Biochemist: The target is a large polyvalent protein associated domain-containing protein from an Azospira species, possibly just one domain of it, and the binder is a 64-residue minibinder.

Target: MTAVSAESQFYEYANQLAGSASSVHHRWSEDRLTISFRKINDEGFDIEVSYDPISKELEIQTDRGCHDHFHAEKFESFPAALACVFGLVRDLLSRNMRIEETQANGKPRKWELQANINGKWVTESTTGLFIWNVFGSKSMAKYSNDALPPRERCHDA

Starting binder: VLEEAVRRAKQARLDRPVTVDTGDYELTLRAKPEPDGDTLVYDYHVRGPKMEEVVAELERLLRQ

The predicted pose of the binder on its target:
Amino acid sequence: MTAVSAESQFYEYANQLAGSASSVHHRWSEDRLTISFRKINDEGFDIEVSYDPISKELEIQTDRGCHDHFHAEKFESFPAALACVFGLVRDLLSRNMRIEETQANGKPRKWELQANINGKWVTESTTGLFIWNVFGSKSMAKYSNDALPPRERCHDA
Amino acid sequence: VLEEAVRRAKQARLDRPVTVDTGDYELTLRAKPEPDGDTLVYDYHVRGPKMEEVVAELERLLRQ
């Protein structure tokens, strides 16, 4: 009898998402522990999802500063962790989520990961590079992937 | 709790971040000198229910 490994479960869940997102180019690393999804245009952002079997961490990284990590052991099960992570990735591929980048003096300094909840943008995480001298001109840019339909409405209750 | 995390980050100047995980937020914070050696840069990540309040207070403390 062969038990299903965590690596195989990661591969299976990632491929289910990749298959449902046929409009999005994806690429696997050689060790099959990292999958990347390429932005569809310059208004989007790249997404990379990885699993580290030593630390038991799942990680989401983007080319626009935002990242998040998840300790699989804090979930009810590994499939629950995978469902959470790839659910978030699916939302990141929709217009329901965006990254708002703040620049100071032409340099990126803050990234807010935002979700559209009931027509309002809510920041779910903030990453920042803080320097004591933050005065100066500031500008903002918004990045979103509009590759999948949003999951905004929930009728499962 | 934030004041202590800032103090620890400034004192340690370690490659490893200071982490705080409460029911209200999760914070990762690291202080590093810039290449010029005279300026500290604070690399932070915050999420959780009270994230906006925490970010505002954190940046206020880091200005000090």

What is the site like?

Structural biologist: It is mostly β-sheet. The binder's third strand pairs with target T126, G128 and F130 through backbone hydrogen bonds, with side chains reaching target H67 and D68. Its second helix covers target T123 to T126 and F130. All structures and outcomes here are computed, not measured. Each mutant is compared with the reference, the best design so far.

Biochemist: Is H45→S with V46→L likely to strengthen binding?

Structural biologist: No, it probably weakens it, so the starting design remains the reference. On the third strand, serine keeps the hydrogen bond to target H67's backbone but loses histidine's snug contact with that residue. Leucine preserves the backbone pairing with target T126. The lost packing may matter, though either change could be responsible.

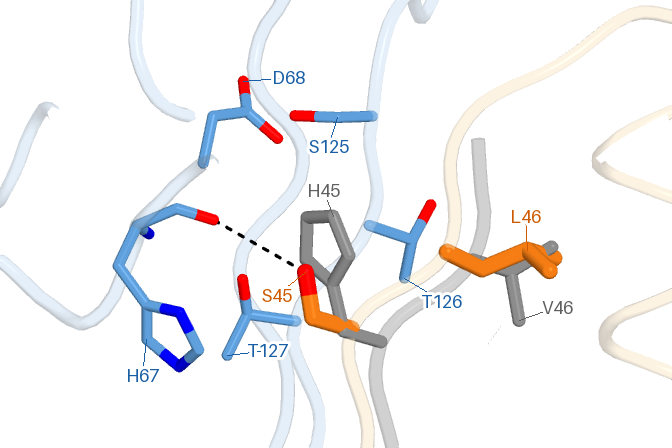
H45→S and V46→L near target H67, D68 and T126, with old side chains gray, new ones orange and target residues blue. Each close-up shows one of several predicted models, with close polar atoms joined by dashes; the text follows the consensus of the predictions, so the two can differ.

Biochemist: Is binding diminished in the mutant with V55→Y and L62→I?

Structural biologist: Yes, it is predicted to fall sharply, and we drop both. In the second helix, V55 rests against target T126 and L62 against target F130. The mutant cannot be placed reliably, so crowding by the bulky tyrosine is only a guess.

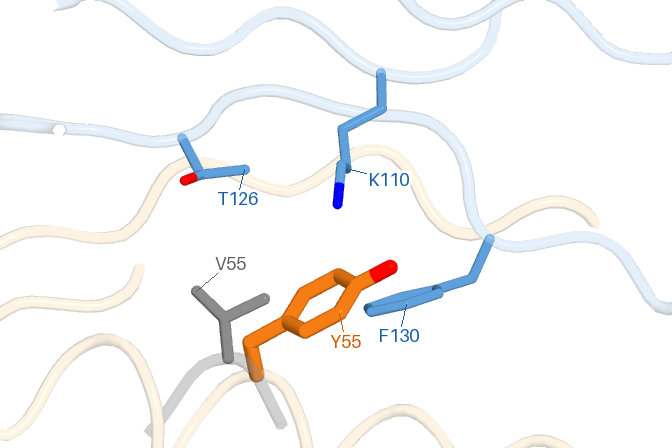
V55→Y near target K110, T126 and F130.

Biochemist: Briefly, what is the expected effect of R63→I?

Structural biologist: Essentially none, so the reference stands. Both side chains lean on target F130 from the end of the second helix. That suggests arginine's hydrocarbon stem makes the contact and its charge is dispensable.

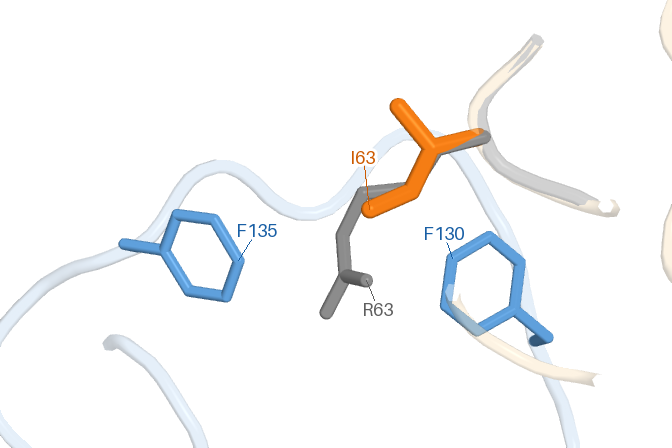
R63→I near target F130 and F135, with the old binder laid onto the new pose.

Biochemist: Is Y44→I with G48→H bad news for binding?

Structural biologist: Yes, very bad news in the prediction, and neither is kept. Y44 lies over target G128, whose lack of a side chain leaves room for a ring. G48, in the following loop, only grazes target E124. With no dependable model of this complex, I cannot apportion the blame.

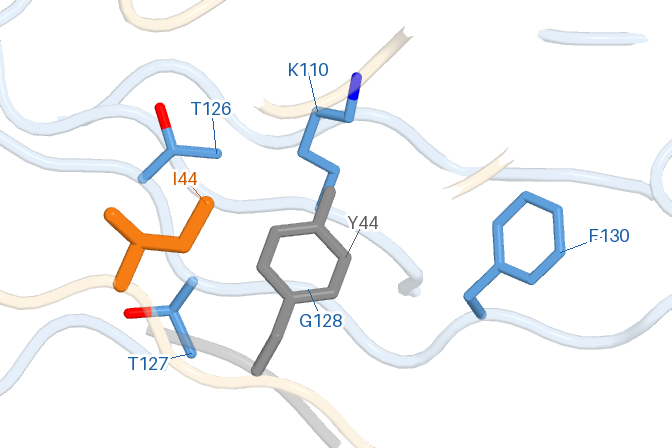
Y44→I near target T126, G128 and F130, with the mutant laid onto the reference pose.

Biochemist: Y44→R with R47→Y would impair recognition of the target. True?

Structural biologist: True, severely so by the calculation, and we discard it. The pair removes the ring over target G128 and R47's salt bridge with target D68. It may also put a charge in a sheltered spot, but the mutant's position is too uncertain to tell.

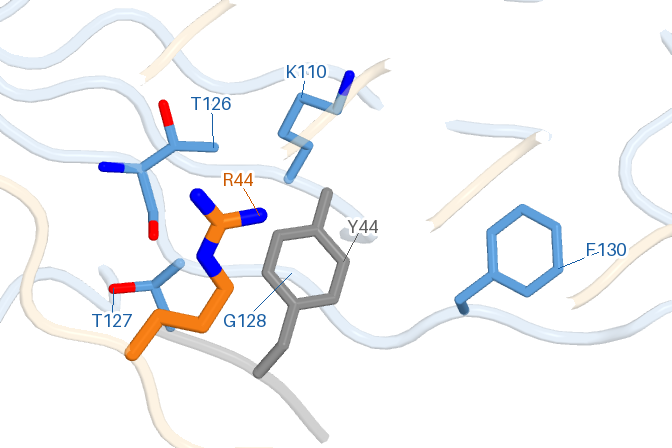
Y44→R near target T126, G128 and F130, with the mutant superposed on the reference pose.

Biochemist: Does P17→R cost us anything in binding?

Structural biologist: No, it gains predicted binding and becomes the reference. This loop proline has no lasting contact with the target, whereas the long, positive arginine forms a salt bridge with target E57. Another appears between binder E34 and target R109, so the benefit may be partly indirect.

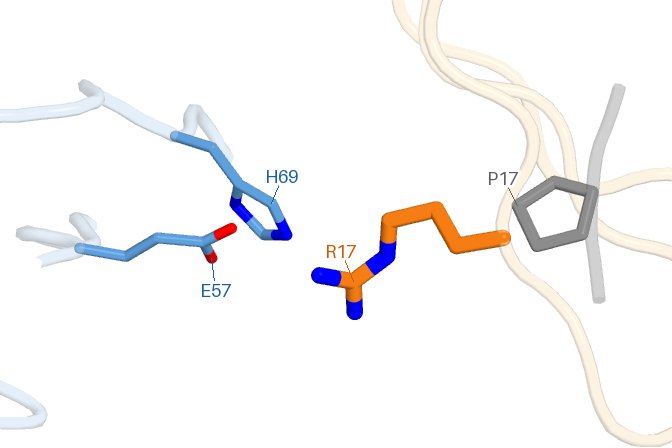
P17→R near target E57 and H69.

Biochemist: Are R17→M and R47→M together likely to strengthen binding?

Structural biologist: No, they are probably neutral, so both arginines stay. The salt bridges to target E57 and D68 disappear, and M47 keeps contact with target S125 but not F70. The contacts do not explain this tolerance, but neither bridge looks indispensable.

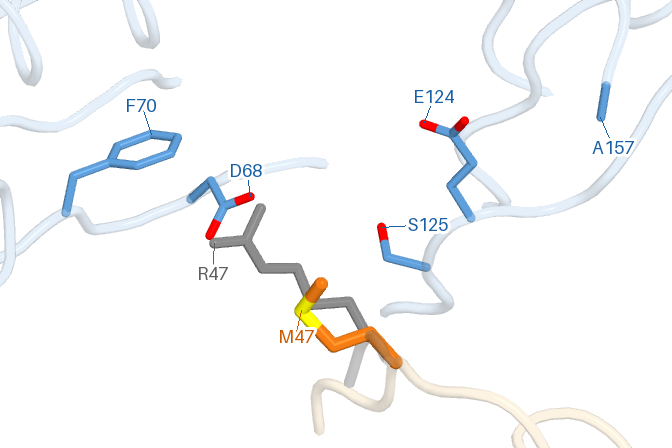
R47→M near target D68, F70 and S125.

Biochemist: Is binding diminished with H45→W and L62→K?

Structural biologist: Yes, modelled binding is greatly diminished, and neither goes forward. In the reference, H45 hydrogen-bonds with target H67, D68 and T127, a polar niche that tryptophan may overfill. Lysine replaces a greasy contact on target F130 with a charged residue. No trustworthy arrangement emerges, so both explanations are tentative.

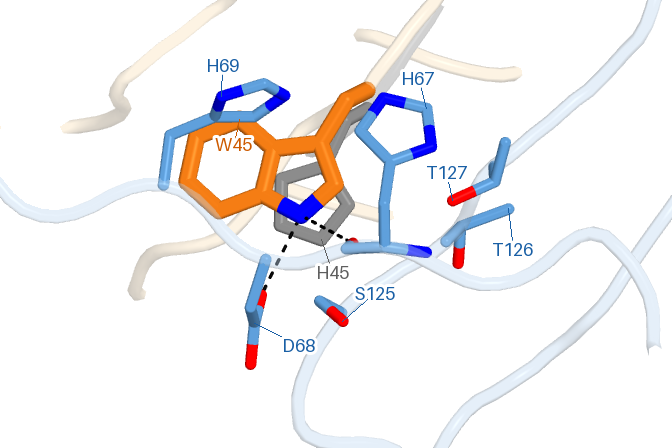
H45→W near target H67, D68 and T127.

Biochemist: In short, what should we expect from K10→R?

Structural biologist: No real effect on predicted binding, so lysine stays. The position is in the first helix, the charge is conserved, and neither residue consistently reaches the target.

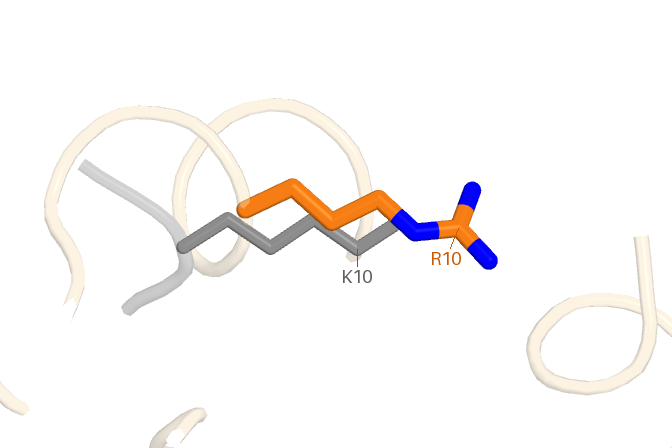
K10→R, with no target residue close enough to be drawn.

Biochemist: Would H45→N with M51→V be bad news?

Structural biologist: No, it is very good news for predicted binding, and this is our new reference. Asparagine's compact amide preserves the hydrogen bonds to target D68, T127 and the H67 backbone. In the second helix, valine still touches target T123 and S125 but gives up methionine's contacts with E124 and T126.

Binder G48 now pairs with target E124's backbone, and binder E52 hydrogen-bonds to target T123, despite nearing the similarly charged E112. Smaller side chains may let the strands zip further together, though neither change can be credited alone.

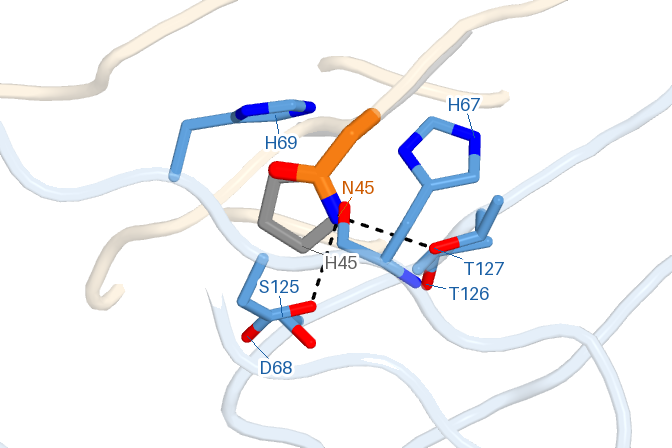
H45→N near target H67, D68 and T127.

Biochemist: True or false: R17→K with Y42→F would impair recognition?

Structural biologist: True, recognition is predicted to suffer, so we keep the reference. Lysine loses the loop's salt bridge to target E57, while phenylalanine retains the third strand's backbone pairing and packing with target F130. The bridge is a tempting explanation, but the methionine mutant loses it without penalty, so the missing tyrosine hydroxyl could also matter.

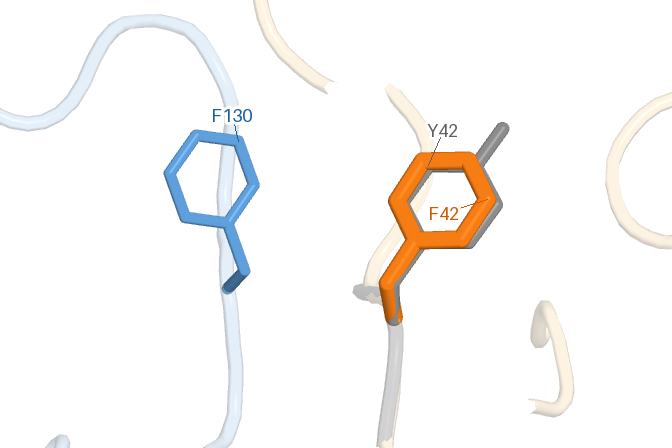
Y42→F near target F130.

Biochemist: Do V46→A and R47→S cost us any binding?

Structural biologist: Yes, some computed binding is lost, and both are set aside. Alanine still pairs with target T126, but serine reaches only target S125, abandoning D68 and F70. Binder R17, D43 and N45 also lose polar links to target E57, H67 and D68, respectively. Trimming both side chains may loosen the surrounding interface.

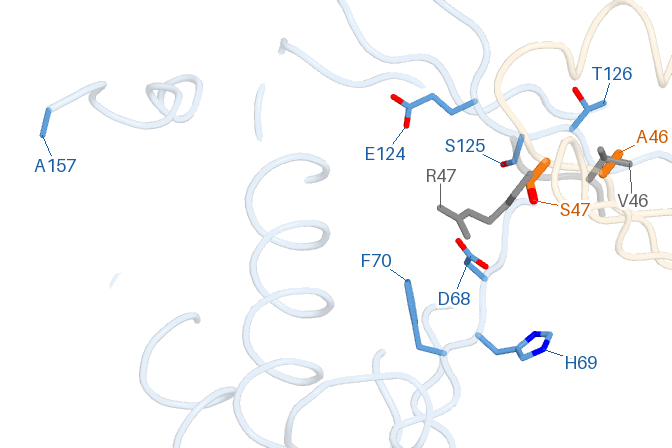
V46→A and R47→S near target D68, F70, S125 and T126.

Biochemist: Is T19→E with P33→L likely to strengthen binding?

Structural biologist: Yes, likely, and both enter the reference. On the first strand, threonine has no stable target contact, but glutamate hydrogen-bonds to target H69 and H71. That apparently outweighs sitting near the negative target E57. Position 33, on the second strand, has no persistent contact before or after, though an indirect contribution is possible.

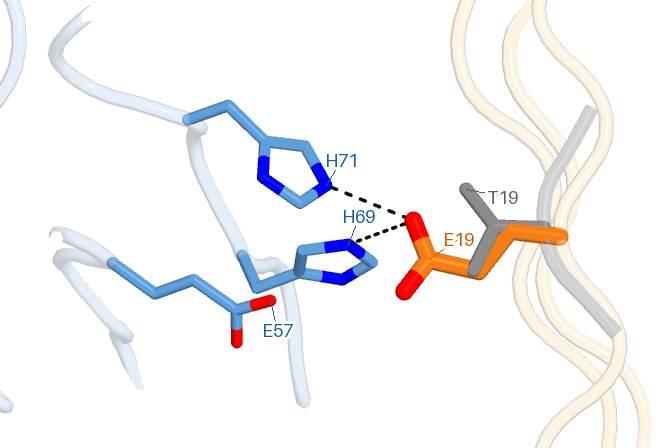
T19→E near target E57, H69 and H71.

Biochemist: Is binding diminished by R16→E with T28→Y?

Structural biologist: No, it is predicted to be about the same, and the reference is unchanged. Loop position 16 engages the target with neither charge. On the second strand, tyrosine extends threonine's contact with target H69 to include H67, but touching more surface brings no evident gain.

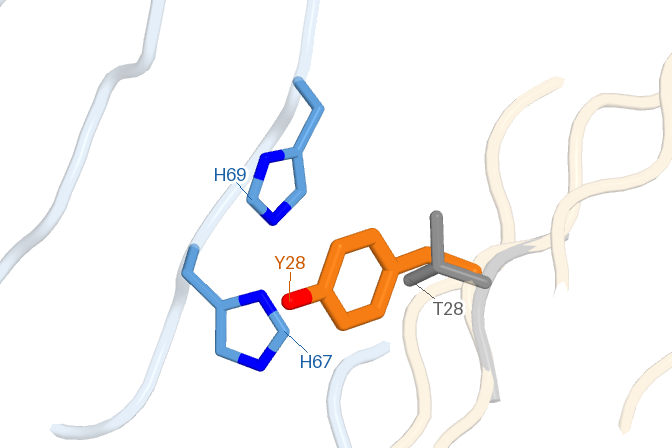
T28→Y near target H67 and H69.

Biochemist: What is the expected effect of P35→G with D38→E?

Structural biologist: Binding is expected to drop steeply, so neither is adopted. Neither original loop residue holds on to the target, and the mutant has no convincing placement, so contacts offer no explanation. Perhaps glycine slackens the loop leading into the third strand.

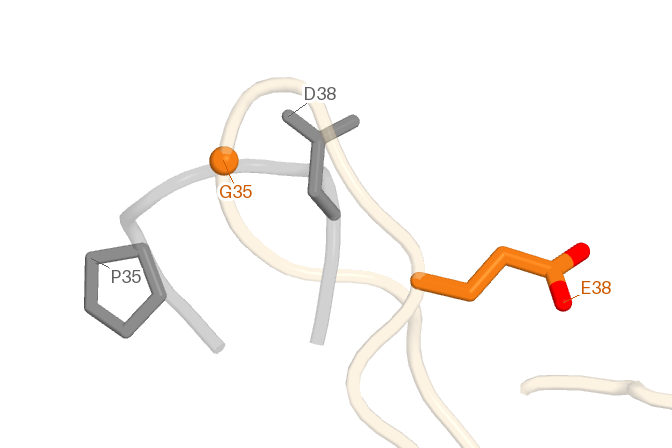
P35→G and D38→E, with the mutant laid onto the reference pose and no target residue near enough to draw.

Biochemist: Is Y44→G bad news for binding?

Structural biologist: Yes, the predicted loss is large, and tyrosine stays. Glycine keeps the backbone bond to target G128 but loses the ring's packing across target T126, T127, G128 and F130. Binder R63 also comes away from target F130. This change is made alone, so it suggests that strand pairing needs side-chain packing too, consistent with the isoleucine and arginine mutants.

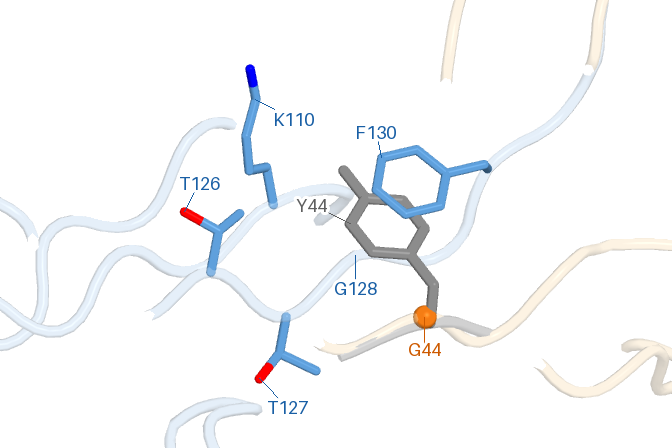
Y44→G near target T126, T127, G128 and F130.

Biochemist: E19→D would impair recognition. True?

Structural biologist: True, according to the model, so glutamate stays. Aspartate, one methylene shorter, loses the hydrogen bonds to target H69 and H71 while remaining near the like-charged E57. Binder R17 picks up a bond to target H69, apparently without compensating. Reach seems to matter here, beyond charge.

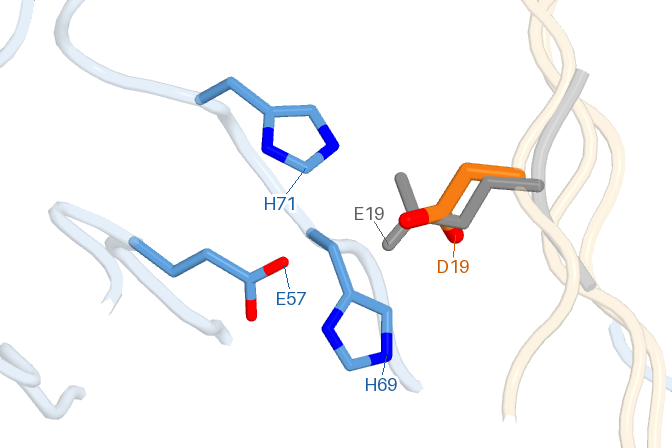
E19→D near target E57, H69 and H71.

Biochemist: Which design is best overall?

Structural biologist: The one carrying P17→R, T19→E, P33→L, H45→N and M51→V. Its predicted binding is far better than the starting design's, and its interface is modelled with confidence.

Final binder: VLEEAVRRAKQARLDRRVEVDTGDYELTLRAKLEPDGDTLVYDYNVRGPKVEEVVAELERLLRQ

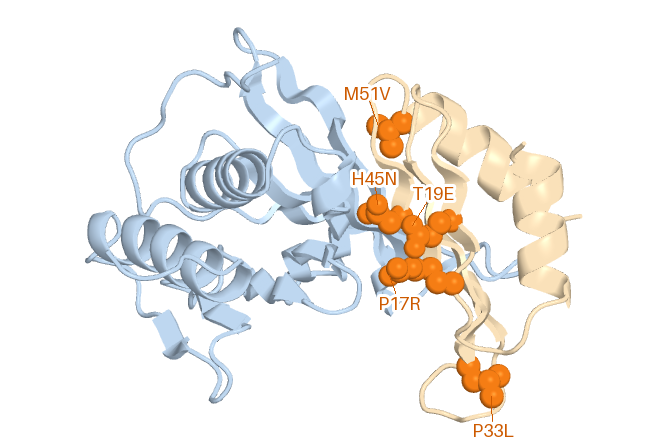
The final complex, with the target pale blue, the binder pale orange and side chains that differ from the start as orange spheres.

Biochemist: So what does this target want from a binder?

Structural biologist: The predictions favor a binder strand that pairs through positions 42, 44, 46 and 48 with target F130, G128, T126 and E124, with Y44's broad ring covering the glycine. They favor compact, polar N45 by target H67, D68 and T127, together with small, hydrophobic V51. Helix residues V55 and L62 supply nonpolar contacts with target T126 and F130, while position 63 accepts arginine or isoleucine.

At the edge, they favor a glutamate at 19, long enough to reach target H69 and H71, and arginine over proline at 17. Position 47 seems to suit a long side chain, not necessarily charged.

Avoid stripping the ring from 44 or shortening E19. On the weaker evidence of paired changes, be wary of bulky aromatics at 45 or 55, replacing L62, trimming 46 and 47, or altering the loop at 35 and 38.